Designing a minibinder against trans-aconitate 2-methyltransferase

Target, from Acetobacterium (possibly one domain of the protein): MEDWNVTLYRQFEKERAQPSIDLVNRIEGDSFKRIIDIGCGSGMSTLPLRNRFKEAEIFGADSSPSMLTQAKETVEDVTWLERDCSKPMDDLGQFDLIFSNAALQWFENQAKVIKNLSGMLLPKGLLAVQIPYFRR

Starting binder: MVDAVDIYFRFKELAELGADVTAILAKDEDGTFRVSFGIHNATIPEETIEAILRLLGLEDLRRLRQ

Co-folded model of the target and the binder:
């Protein structure tokens, strides 16, 4: 598929990249050591995390193996996990930053997901969420 | 003291008014949450969004916990 609408492509690219960059920039501090990107998809939202938190151990979790194959090509030095993030992930331990860009709105039981994620936070940990305008 | 679930759903409602919402929920050592937020790509003025948040009982909770 090489014939795409150039205008539509540029608009789509800006919208995907800008929200995740804005979310990363809202995070104050640089001392995060264990970070997880929930619903990381193809790694587009994980790249700003990797670029900013160079010394952190970064995990990216998504249920799609094909997306994780792309993610491995997009971002280096990340631990990719094929996981259904709607279910508890206690086996992963806890994180000082949990990051989710435009992903939580797709879960059916979002209250349960948020409760599970908040329980995975270390003391003083941050839950960073981007919620897009259009809900589908 | 505000629950992470309640915070999420208030911001989800705000996002439906016509903006992309970013929210940082900071867990304190006692398990309570402080919140800061940002509004992006809004189709309505930011001051209108802030007024609606106040009308819904949601203020900048980080400022209120001082």
């Amino acid at each position: 598929m090489e014939d795409w609408n150039v205008t539509l492509y540029r608009q789509f690219e800006k919208e995907r990249a800008q929200p995740s960059i804005d979310l990363v920039n809202r995070i104050e501090g640089d001392s995060f050591k264990r970070i997880i990107d929930i619903g990381c998809g193809s790694g587009m939202s994980t790249l700003p995390l990797r670029n900013r938190f160079k010394e952190a151990e970064i995990f990216g979790a998504d249920s799609s193996p094909s997306m994780l194959t792309q993610a491995k090509e997009t971002v280096e030095d990340v631990t990719w996990l094929e996981r259904d993030c709607s279910k508890p992930m206690d086996d992963l331990g806890q994180f000082d930053l949990i990051f989710s860009n435009a992903a939580l709105q797709w879960f059916e039981n979002q209250a349960k997901v948020i409760k599970n994620l908040s329980g995975m936070l270390l003391p003083k940990g941050l839950l960073a969420v981007q919620i897009p305008y259009f809900r589908r | 003291m505000v629950d992470a679930v309640d915070i999420y759903f208030r911001f989800k409602e705000l996002a439906e008014l016509g903006a992309d919402v970013t929210a940082i929920l900071a867990k304190d050592e006692d398990g309570t949450f402080r919140v800061s937020f940002g509004i992006h790509n809004a189709t309505i003025p930011e001051e209108t969004i802030e007024a609606i948040l106040r009308l819904l009982g949601l203020e900048d909770l980080r400022r209120l916990r001082q």

The site centers on the target strand L126 to I131, which pairs with the binder's first strand. Target helices flank it, one bearing D22, L23 and R26, another Q110, A111, I114 and K115. All structures here are computed models, and every outcome is a prediction drawn from them, not a measurement. Each variant is compared with the current lead, the best design so far, initially the starting binder. Edits always name binder residues.

1. What do V5A and A26L do together? V5 rests against target A111, I114 and K115, while A26 grazes target G125 and L126. Result: Predicted binding is much weaker. The binder shifts, A5 only brushes target A111, and L26 meets target K124 and L126. Lost helix packing or added strand bulk could be responsible.

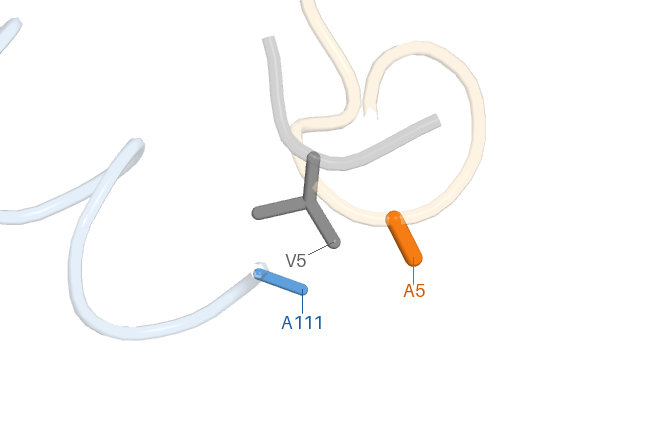
V5A near target A111, with the old binder overlaid on the new pose; in close-ups, old side chains are gray, new ones orange and target residues blue. The close-ups each come from a single predicted structure, whose polar contacts are dashed; the text goes by what most predictions agree on, which may be fewer bonds.

2. How does I24N fare? I24, on the pairing strand, lies against target R26, L126 and A128. Result: The variant is expected to be a far weaker binder. The model cannot place it reliably. This largely greasy patch probably needs a hydrophobic partner, which asparagine is not.

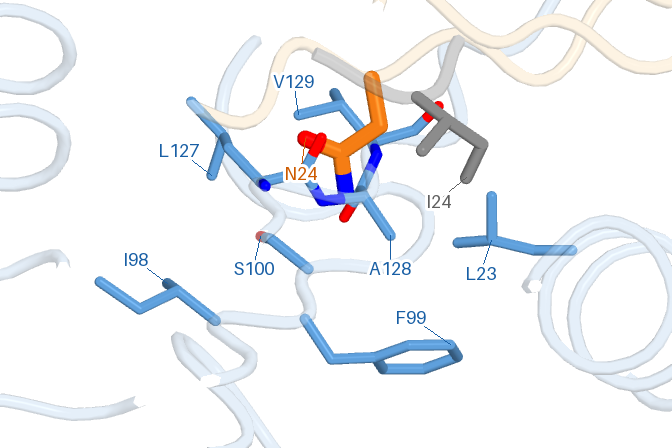
I24N, overlaid on the earlier pose, near target L23, L127, A128 and V129.

3. What follows from Y8K with A15E? In the first helix, Y8 contacts target L104, I114, V129 and I131 and hydrogen-bonds to target Q110; A15 touches target I131. Result: The pair is predicted to weaken binding greatly. No dependable pose emerges. Both edits bring charge to nonpolar surface, so either could be costly.

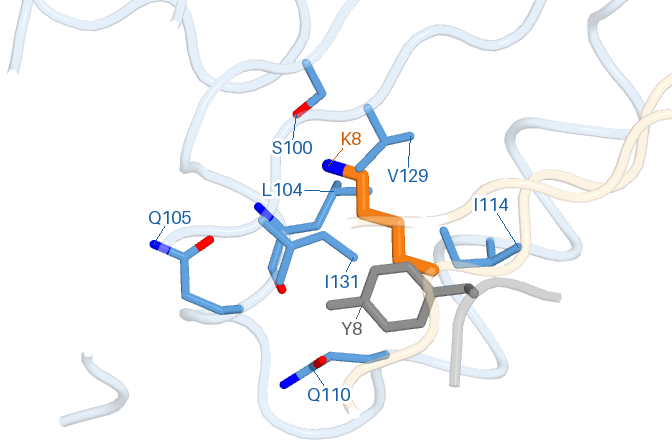
Y8K, overlaid on the earlier pose, among target L104, Q110, I114, V129 and I131.

4. What about K12R, E29D and E46R? K12 leans on target Q110, loop residue E29 forms a salt bridge with target K124, and E46 has no lasting target contact. Result: Predicted binding is stronger, and this variant becomes the current lead. R12 grazes target Q110 and I131, D29 grazes target P123 and K124, and R46 makes no steady contact. These light contacts do not explain the gain or single out an edit.

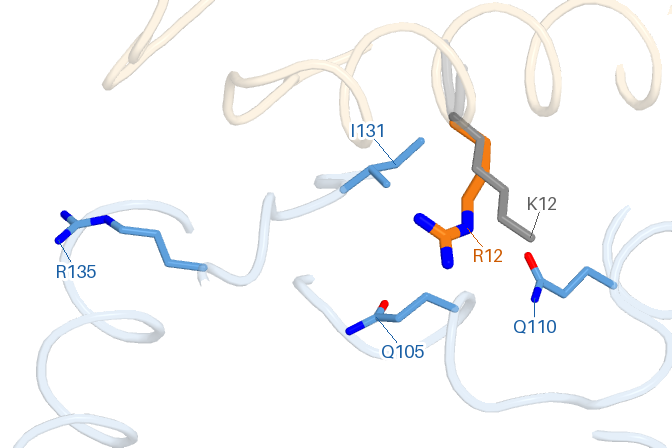
K12R with target Q105, Q110, I131 and R135.

5. How do F9Y and L25N affect the complex? F9 sits against target Q110 and A111; L25 meets target L127 through both packing and backbone pairing. Result: They are predicted to destabilize it severely. Y9 hydrogen-bonds to the backbone of target A111, and N25 keeps the pairing while adding a bond to target L127's backbone. The new bonds may not repay the cost of burying polar groups.

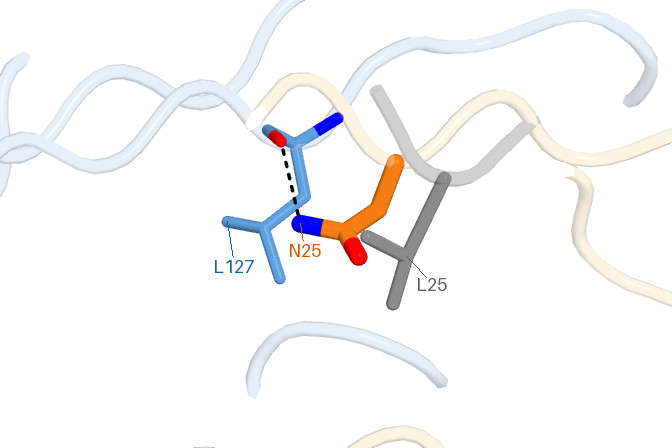
L25N beside target L127.

6. What happens with Y8M, G38I and H40Y? Y8 contacts target L104, Q110, I114 and I131; on the second strand, G38 brushes target R26 and H40 touches target D22. Result: The set is predicted to diminish binding sharply. The pose moves. I38 meets target R26 and Y40 hydrogen-bonds to target D22 and R26, but M8 loses target L104 and the bond to target Q110. Losing the tyrosine is one plausible cause among the edits.

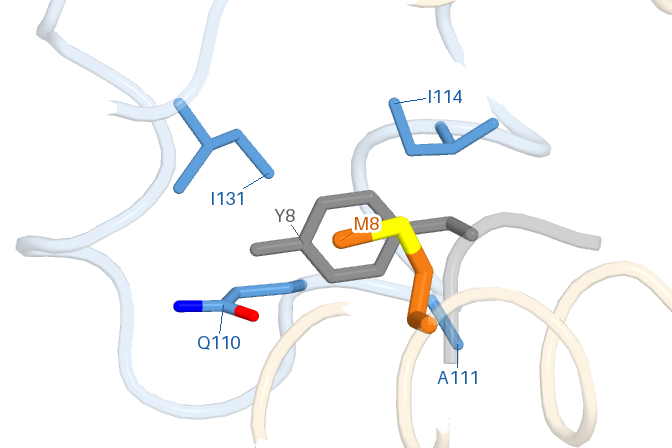
Y8M near target Q110, A111, I114 and I131, with the old binder overlaid on the new pose.

7. What does A19G do? A19, in the loop before the pairing strand, lightly touches target I131, P132 and Y133. Result: A much weaker binder is expected. The binder repositions, and G19 grazes only target Y133. Glycine's flexibility may loosen the entry into the strand.

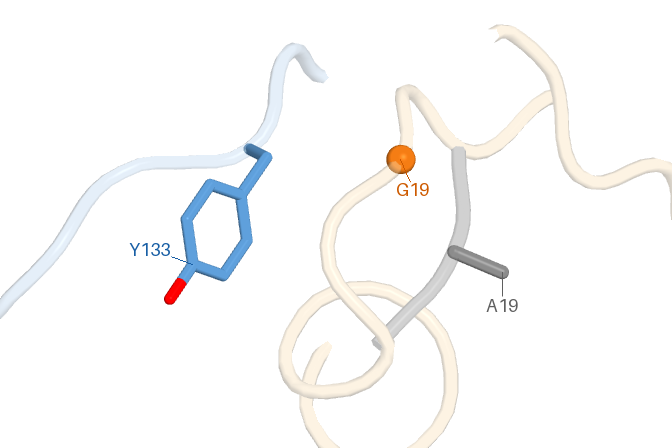
A19G near target Y133, with the old binder overlaid on the new pose.

8. How does F37H with G38N compare? The backbone of F37 hydrogen-bonds to target R26, which G38 just reaches. Result: This pair is predicted to weaken binding. H37 keeps the bond and N38 settles against target R26, but binder T22 and H40 lose target D22, which may outweigh the contacts gained.

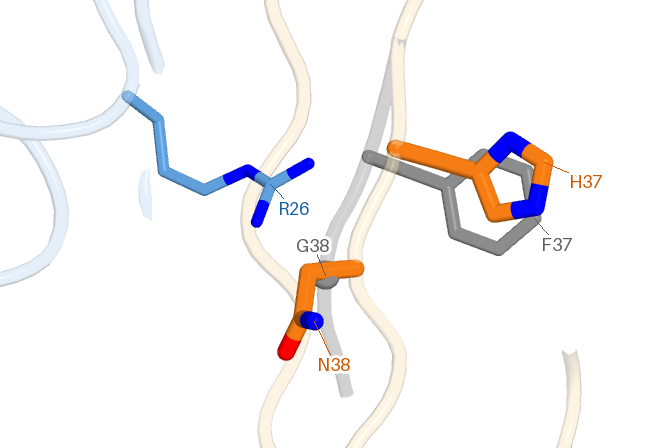
F37H and G38N beside target R26.

9. What comes of F11Y and V21I? F11, in the first helix, skims target I131, and V21 pairs with that residue's backbone. Result: Predicted binding is far weaker. Y11 packs more closely on target I131, and I21 keeps the pairing. The contacts offer no clear explanation, though both edits add bulk.

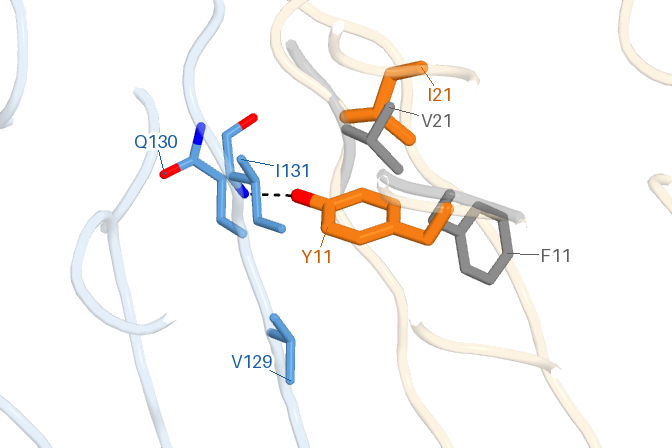
F11Y and V21I near target V129, Q130 and I131.

10. What is the effect of A15F and R65Y? A15 lies against target I131; R65, near the binder's end, grazes target E28. Result: The edits are predicted to destabilize the complex greatly. Its arrangement becomes uncertain. A ring may not fit where alanine sits, although R65Y could contribute.

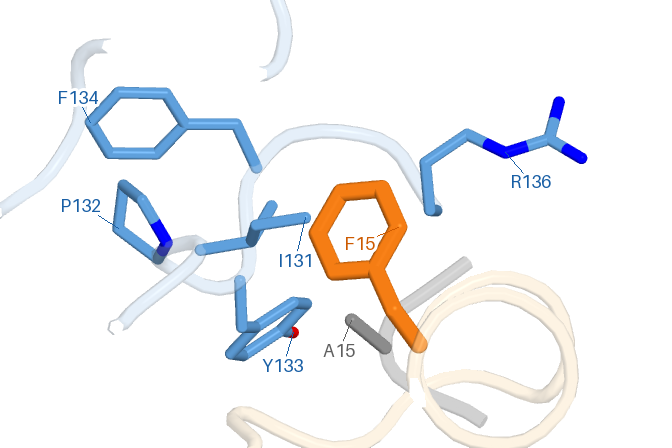
A15F near target I131, P132, Y133 and F134.

11. How does Y8E perform alone? Y8 spans target L104, I114 and I131 and hydrogen-bonds to target Q110. Result: The variant is expected to be a much weaker binder. It has no trustworthy pose. As with the lysine and methionine variants, the aromatic ring is gone, suggesting that this hydrophobic patch favors tyrosine's broad surface.

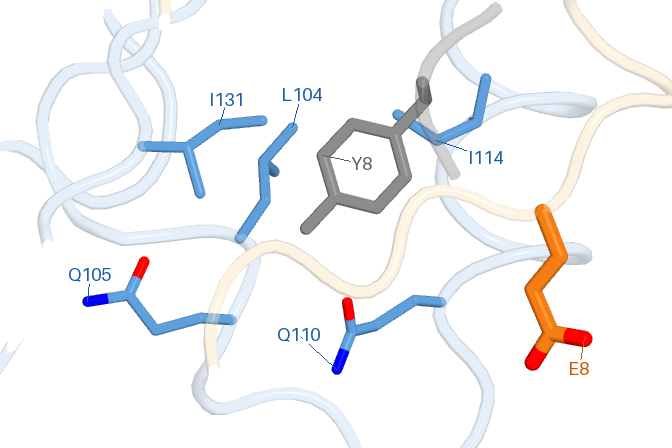
Y8E, overlaid on the earlier pose, among target L104, Q110, I114 and I131.

12. What does F11L change? F11 makes only glancing contact with target I131. Result: The edit is predicted to boost binding and joins the current lead. L11 touches target I131 just as lightly, while binder S36 gains a hydrogen bond to target R26. A smaller hydrophobic residue may let the binder settle better, consistent with the loss in the variant carrying tyrosine here.

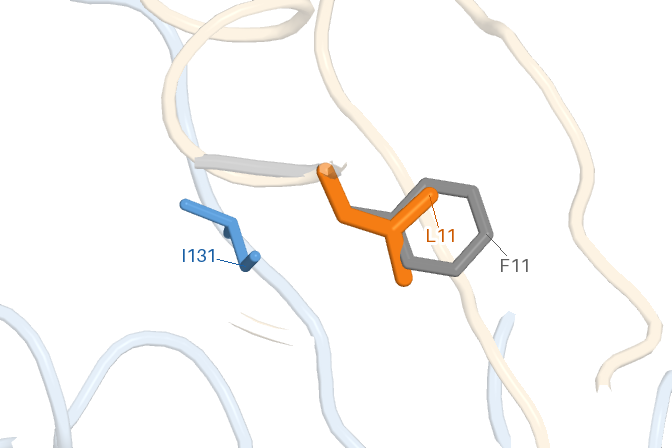
F11L beside target I131.

13. What about A26V? A26, on the pairing strand, brushes target G125 and L126. Result: Predicted binding is essentially unchanged, so the current lead keeps alanine. V26 rests on target L126. Modest bulk seems tolerated here without being rewarded.

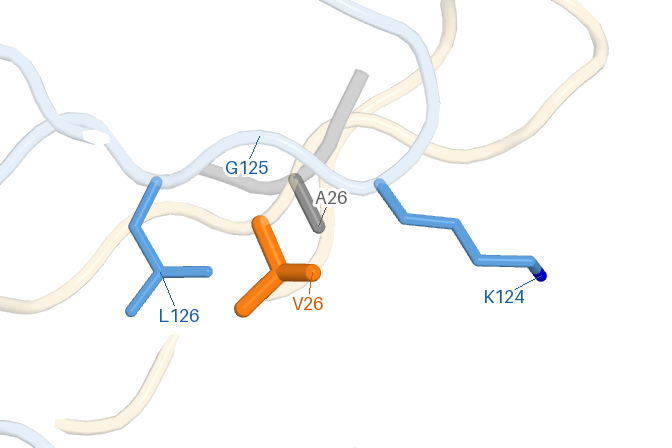
A26V near target K124, G125 and L126.

14. How do D20T, F37K and N41Y fare together? D20 hydrogen-bonds to the backbone of target Y133, while the backbones of F37 and N41 bond to target R26 and R135, respectively. Result: They are predicted to diminish binding heavily. The pose shifts and those bonds disappear. T20 meets target Q130 and P132, K37 meets target E28, and Y41 has no steady partner. The lost bonds probably helped hold the binder in place.

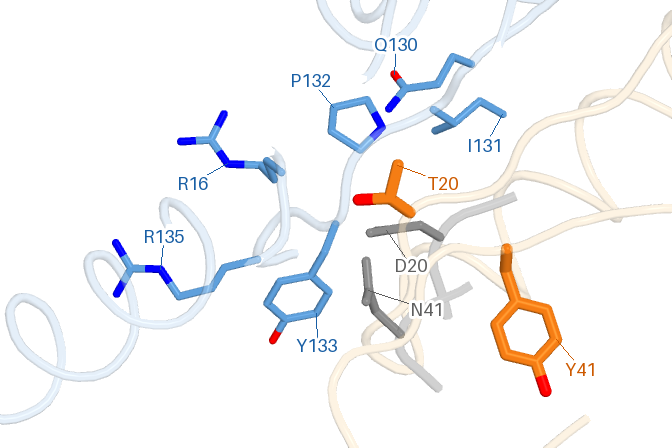
D20T and N41Y near target Q130, P132, Y133 and R135.

15. What do V5A and L53A do? V5 contacts target A111, I114 and K115; L53, in the second helix, has no persistent target contact. Result: The pair is predicted to strengthen binding, making this variant the current lead. A5 retains valine's partners and A53 gains none, while binder K27 loses target L121 and K124. The contacts leave the gain unexplained. Alanine evidently can fit at position 5, hinting that A26L drove the loss in variant 1, though the background differs.

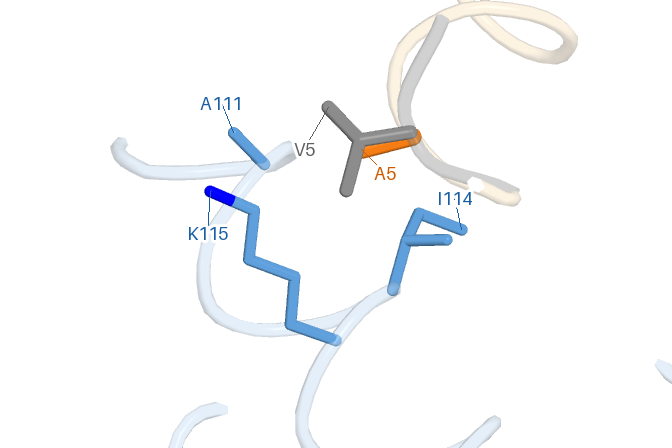
V5A with target A111, I114 and K115.

16. What does T22D do? T22, on the pairing strand, touches target D22, L23 and Q130 and hydrogen-bonds to target R26. Result: Predicted binding stays about the same, and threonine is kept. The new aspartate forms a salt bridge with target R26 but loses target D22 and L23, so gain and loss may cancel.

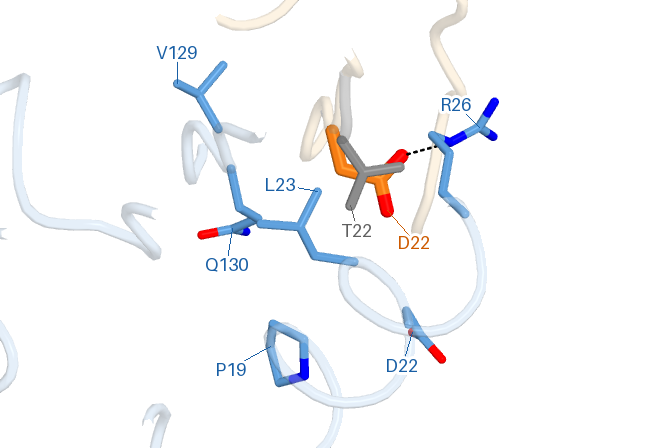
T22D among target D22, L23, R26 and Q130.

The best design overall is variant 15, carrying V5A, F11L, K12R, E29D, E46R and L53A. Its modeled interface is confident, and its predicted binding is far stronger than the starting binder's.

Final binder: MVDAADIYFRLRELAELGADVTAILAKDDDGTFRVSFGIHNATIPRETIEAIARLLGLEDLRRLRQ

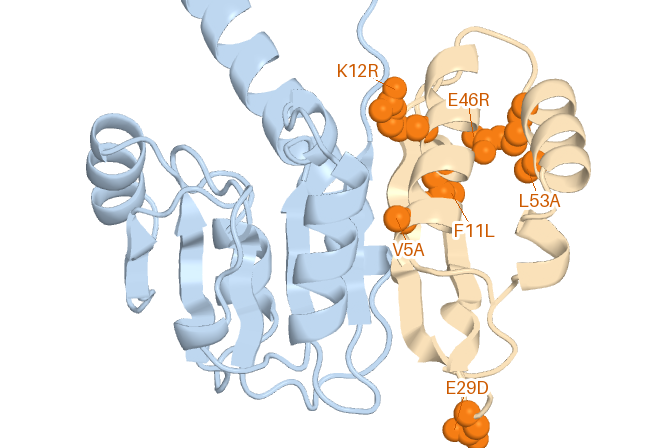
The final complex, with the target pale blue, the binder pale orange and side chains that differ from the start as orange spheres.

What does this target want? The predictions favor a binder strand whose V21, A23 and L25 pair with the backbone of target I131, V129 and L127, with hydrophobic I24 covering target L126 and A128. In the binder's first helix, they favor tyrosine at 8 against target L104, Q110, I114 and I131, leucine over an aromatic at 11, and small nonpolar residues at 5 and 15. Binder F9 and R12 also meet target Q110. Binder T22, S36 and the F37 backbone hydrogen-bond to target R26, and binder D20 bonds to target Y133.

The models argue against charge at binder position 8, a polar residue at 24 and glycine at 19. Less certainly, because those edits came in groups, they disfavor large side chains at 15 and 26 and polar replacements at 9, 25 and 37. An extra hydrogen bond or salt bridge does not by itself ensure stronger predicted binding.